# Tuning a nanobody against a STAS domain protein

The target was a STAS domain-containing protein from a Myxococcales bacterium, possibly just one domain of it. The site was a patch of strands, loops and a little helix, carrying both acidic and basic side chains.

Target sequence: MNELDFKADEFEVAANRDGEELLLRTSGTADARVEPDLAALLDRVHVRVLGDGIRRVIVDLRELEFMNSSCFKGFVTWIVRVRRLPEPEQYHIRFRPSAQHHWQKRSLHAISYFGGELVTIEGT

Starting nanobody: QVQLQESGGGLVQAGGSLRLSCAASERDFSIKAMGWFRQAPGREREFLAQIRIRSGYTYYAESVKDRTTISRDNAKNTVYLEMNNLNADDTGIYFCAASDFPHRMRESDVDYWGQGTQVTVSS

Every structure and binding outcome here was predicted by computer, and none was measured. Residues are numbered sequentially along each chain, without an antibody numbering scheme. Each mutant was built from and compared with the current lead, initially the starting nanobody.

## 1. S30A, R52S, F101P

Consider S30A, R52S and F101P, which together were predicted to weaken binding greatly. In CDR2, R52 had formed salt bridges with target E87 and E117. In CDR3, F101 had rested against target R55, R56 and H92, while CDR1's S30 only grazed target T124. The mutant had no reliable docked position, and no single mutation could be blamed.

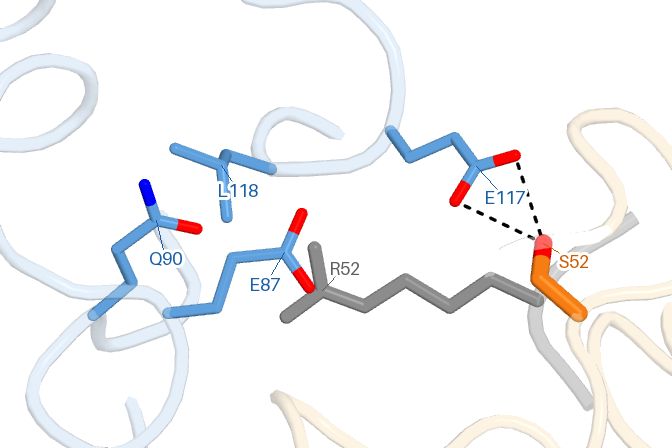
R52S, with the old side chain in gray, the new one in orange, and target E87, Q90, E117 and L118 in blue. Dashes in these pictures mark polar contacts in a single prediction; the description keeps to bonds found in a majority of the models.

## 2. Y57F, P102M, D109E

Y57F, P102M and D109E on the target: a large predicted impairment. CDR2's Y57 had leaned on target E87. In CDR3, P102 had nestled against target H92, E117 and L118, and D109 had paired with target R55. Y57F and D109E were chemically mild, yet the combination could not be placed with confidence.

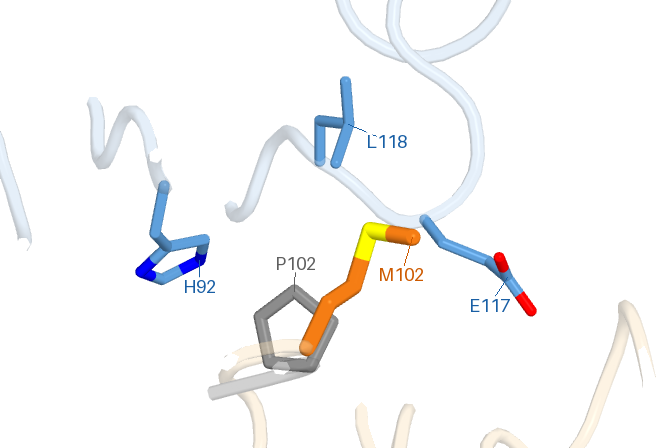
P102M, overlaid on the earlier design's pose, beside target H92, E117 and L118.

## 3. I53P, F101I, R106F

Let's talk about I53P, F101I and R106F. They badly hurt predicted binding, leaving the pose uncertain. CDR3 gave up F101's ring and R106's salt bridge to target E20. I53 had only brushed target E117, though proline there might have distorted CDR2.

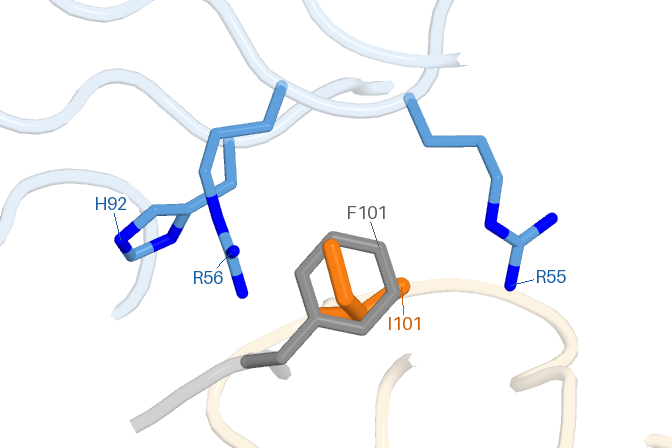
F101I beside target R55, R56 and H92.

## 4. R106S

Consider R106S, which sharply worsened modelled binding. Arginine had paired with target E20 and lain against target R55 despite their like charges. With serine, no convincing complex emerged, suggesting that the long, positive side chain was worth any repulsion.

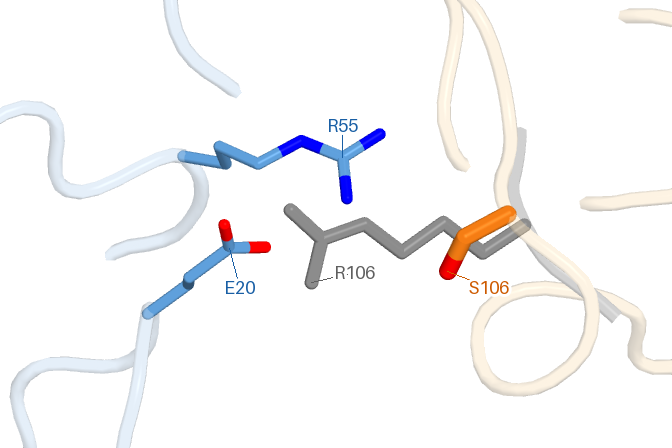
R106S beside target E20 and R55.

## 5. I53L, F101H, H103F

I53L, F101H and H103F on the target: a severe predicted setback, with no dependable pose. CDR3's H103 had touched target Q90, Y91 and H92 and hydrogen-bonded to the Q90 backbone. Phenylalanine could not make that bond, but position 101 also became more polar, so the cause was unresolved.

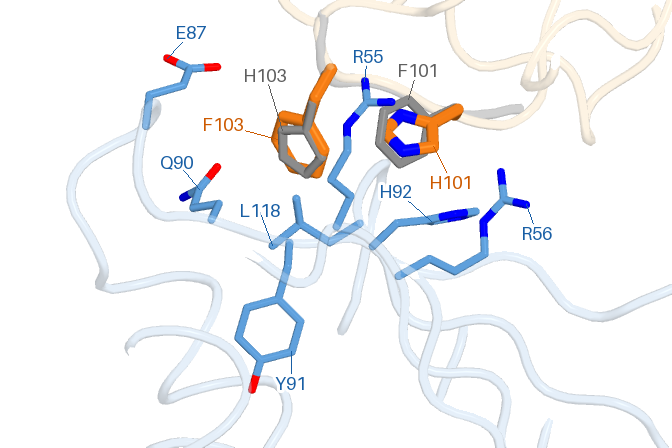
H103F and F101H near target R55, R56, Q90, Y91 and H92.

## 6. D100L

Let's talk about D100L. It greatly hurt predicted binding. This CDR3 aspartate had formed salt bridges with target R56 and R94, a hydrogen bond with T120 and a backbone hydrogen bond with H92. The mutant had no trustworthy pose, plausibly because leucine offered these polar partners neither charge nor side-chain hydrogen bonds.

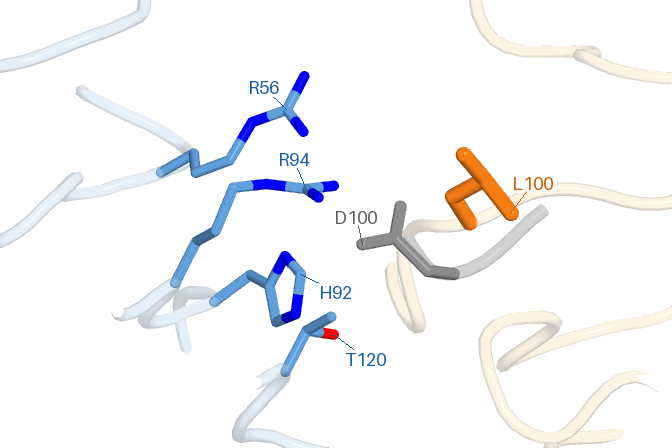
D100L beside target R56, H92, R94 and T120.

## 7. R52I

Consider R52I, which made computed binding far worse. Arginine had bridged target E87 and E117 and hydrogen-bonded to Q90. Isoleucine, short and uncharged, could do neither, which probably explained why the docking became uncertain.

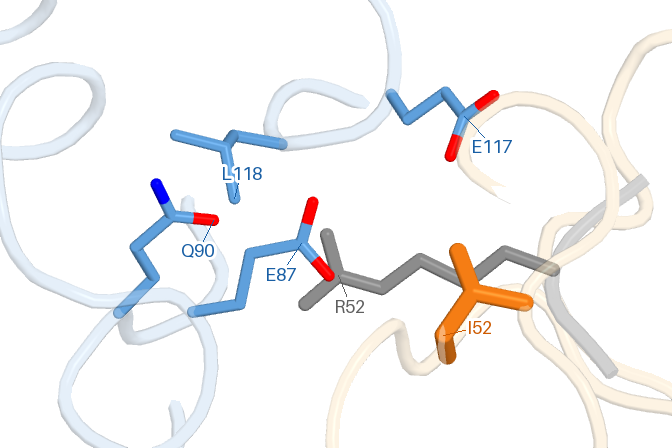
R52I beside target E87, Q90, E117 and L118.

## 8. I53L

I53L on the target: a predicted wash. Isoleucine had scarcely reached target E117, and leucine made no consistent contact, so little seemed to be at stake. The starting nanobody remained the current lead.

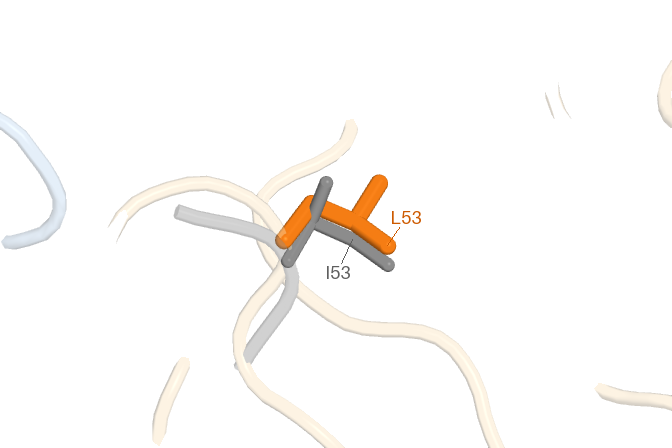
I53L, with no target residue close enough to draw.

## 9. Y57K

Let's talk about Y57K. It hurt modelled binding. Tyrosine had rested on target E87, and although lysine could in principle pair with that glutamate, no reliable pose appeared. The ring's broad surface may have mattered more than an opposite charge.

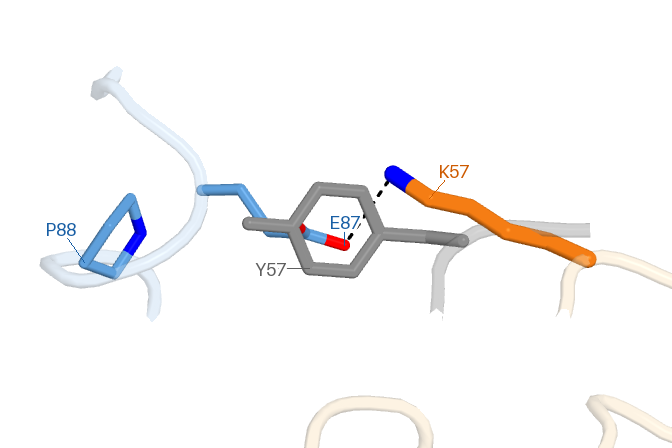
Y57K beside target E87 and P88.

## 10. P102K, H103F, R106D

Consider P102K, H103F and R106D, which drastically weakened predicted binding and left the complex ill-defined. They removed the proline lying against target H92, E117 and L118, gave up histidine's hydrogen bond, and put an acid where arginine had met target E20. Any of these could have contributed.

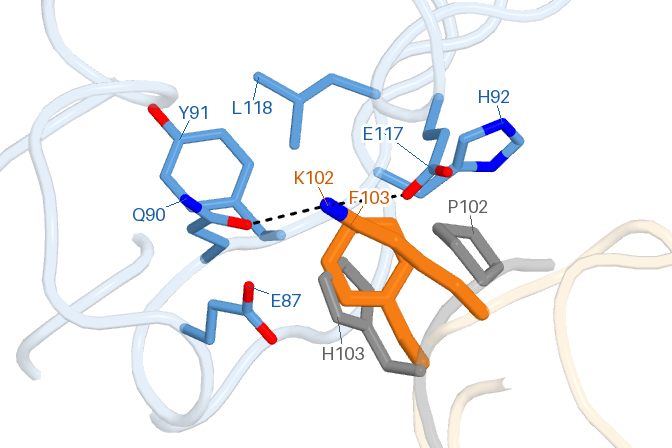
H103F and P102K near target Q90, Y91, H92, E117 and L118.

## 11. S30W, F101Y, H103L

S30W, F101Y and H103L on the target: a large predicted improvement. Where serine had hardly made contact, W30 spread across target R94, T120 and E122. Y101 still lay against target R55 and H92, losing R56 but adding a hydrogen bond to R55.

L103 stayed against target Q90 and Y91 without histidine's hydrogen bond or H92 contact, and binder K32 slipped off target E117. The added tryptophan surface and tyrosine hydroxyl may have outweighed these losses, though neither was tested alone. All three mutations went forward as the current lead.

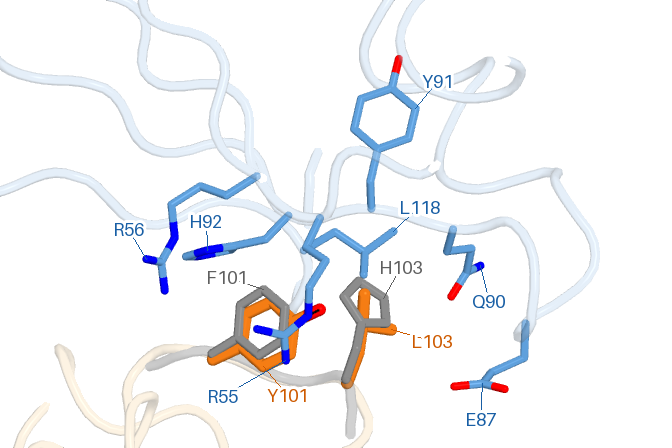
H103L and F101Y near target R55, R56, Q90, Y91 and H92.

## 12. R106F

Let's talk about R106F. It hurt predicted binding. Phenylalanine kept the contact with target R55 but lost the salt bridge to E20, while binder K32 returned to target E117. Together with R106S, this suggested that positive charge mattered here and that bulk could not replace it.

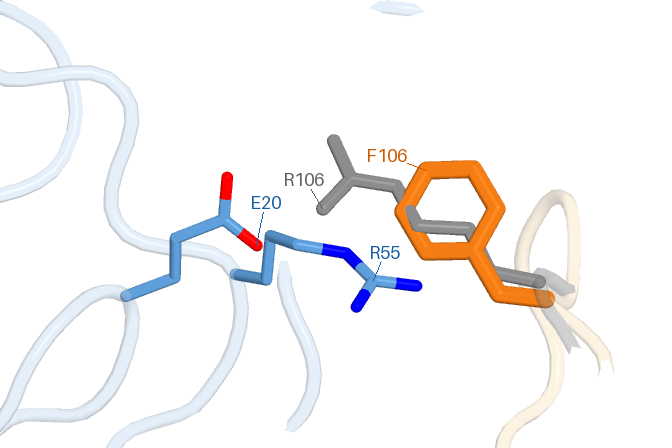
R106F beside target E20 and R55.

## 13. Y59I

Consider Y59I, which worsened computed binding. In the current lead, this CDR2 tyrosine touched and hydrogen-bonded to target E87. Isoleucine made no lasting contact, presumably lacking both the reach and the hydroxyl.

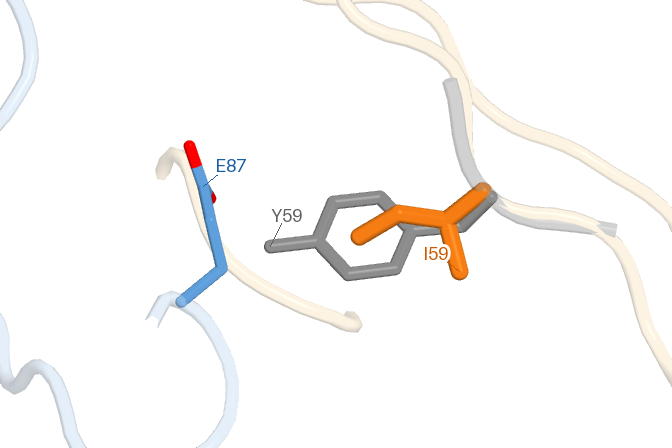
Y59I beside target E87.

## 14. L103F

L103F on the target: a predicted improvement. Phenylalanine kept leucine's contacts with target Q90 and Y91 and extended to H92 and L118. That fuller fit apparently outweighed the loss of hydrogen bonds from binder R52 to target Q90 and from binder R104's backbone to target R55.

This mutant became the current lead. F103 had also appeared in mutants 5 and 10, where the accompanying mutations may have masked a benefit.

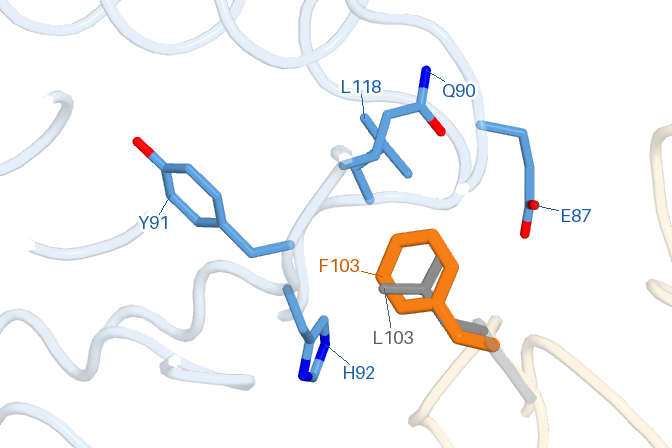
L103F beside target E87, Q90, Y91, H92 and L118.

## 15. P102T

Let's talk about P102T. It severely hurt modelled binding. Threonine kept proline's contact with target E117 but lost H92 and L118. Binder Y59 also stopped resting on target E87, although binder R104 regained its backbone hydrogen bond. Proline's ring probably supplied both a snug surface and a restraint on CDR3's shape.

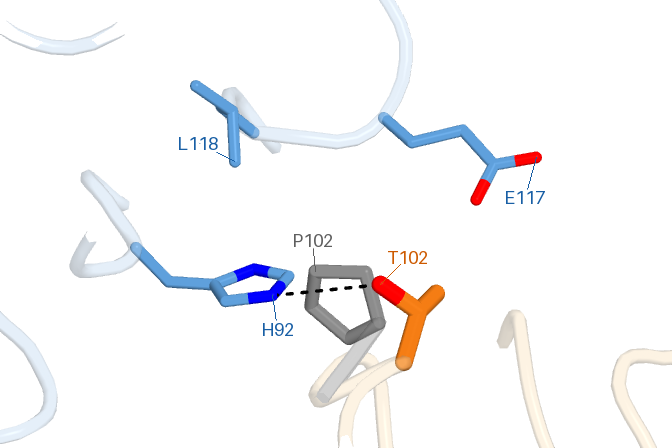
P102T beside target H92, E117 and L118.

## 16. Y57F, D100L, R104I

Consider Y57F, D100L and R104I, which greatly weakened predicted binding and left no credible pose. Y57 had lain against target E87, and R104 had only skimmed target R55. D100, which had engaged target H92, R94 and T120, was the likeliest loss, since D100L alone had been so damaging earlier.

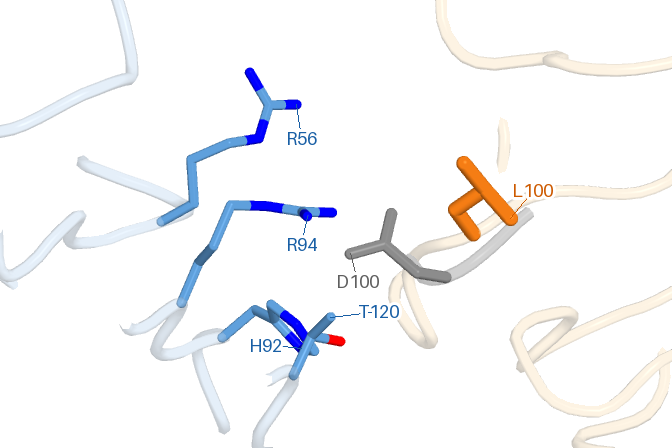
D100L near target R56, H92, R94 and T120.

## 17. S55G, P102V, F103S

S55G, P102V and F103S on the target: a large predicted impairment. In CDR2, glycine lost serine's hydrogen bonds to target E117. V102 kept touching E117 and gained a backbone hydrogen bond to target H92, but no longer packed against H92 or L118. S103 barely reached the target.

Binder R52, R54 and Y57 also lost packing. New contacts from binder W30 and K32 evidently did not compensate, and the current lead stood.

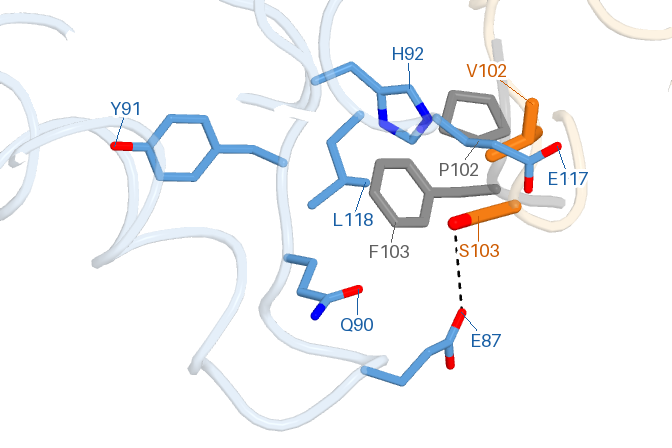
F103S and P102V near target Q90, Y91, H92, E117 and L118.

## The final design

The best design was mutant 14, carrying S30W, F101Y and H103F relative to the start. It was predicted to bind far better than the starting nanobody, with moderate confidence in the modelled interface.

Final sequence: QVQLQESGGGLVQAGGSLRLSCAASERDFWIKAMGWFRQAPGREREFLAQIRIRSGYTYYAESVKDRTTISRDNAKNTVYLEMNNLNADDTGIYFCAASDYPFRMRESDVDYWGQGTQVTVSS

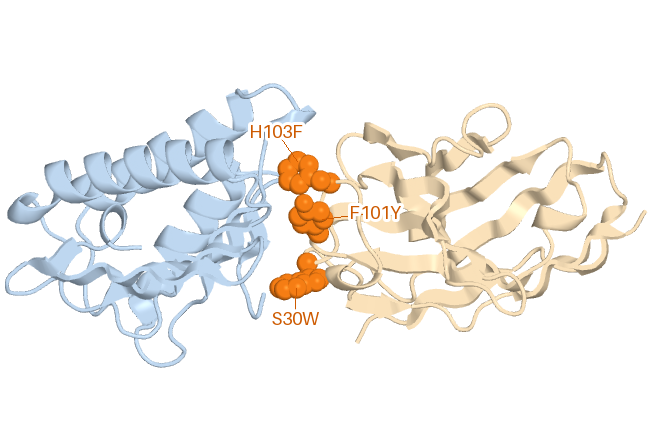
The final complex, with the target in pale blue, the binder in pale orange, and side chains that differ from the start as orange spheres.

## What this target wants

The predictions favored matched charges: binder R52 against target E87 and E117, binder D100 against target R94, and binder R106 against target E20. Uncharged single replacements at each position weakened modelled binding. Binder D109's salt bridge to target R55 and the hydrogen bonds from binder R54 and S55 to target E117 also persisted, but were never tested individually.

Around those charges, the predictions favored rings. Proline at 102 and phenylalanine at 103 covered the patch around target H92 and L118, while tyrosines at 57 and 59 met target E87. Tryptophan at 30 and tyrosine at 101 added surface and a hydrogen bond, though their support came only from a combined mutant.

The changes to avoid, by these predictions, were neutralizing the paired charges, replacing P102, and trading the interface aromatics for smaller or more flexible side chains.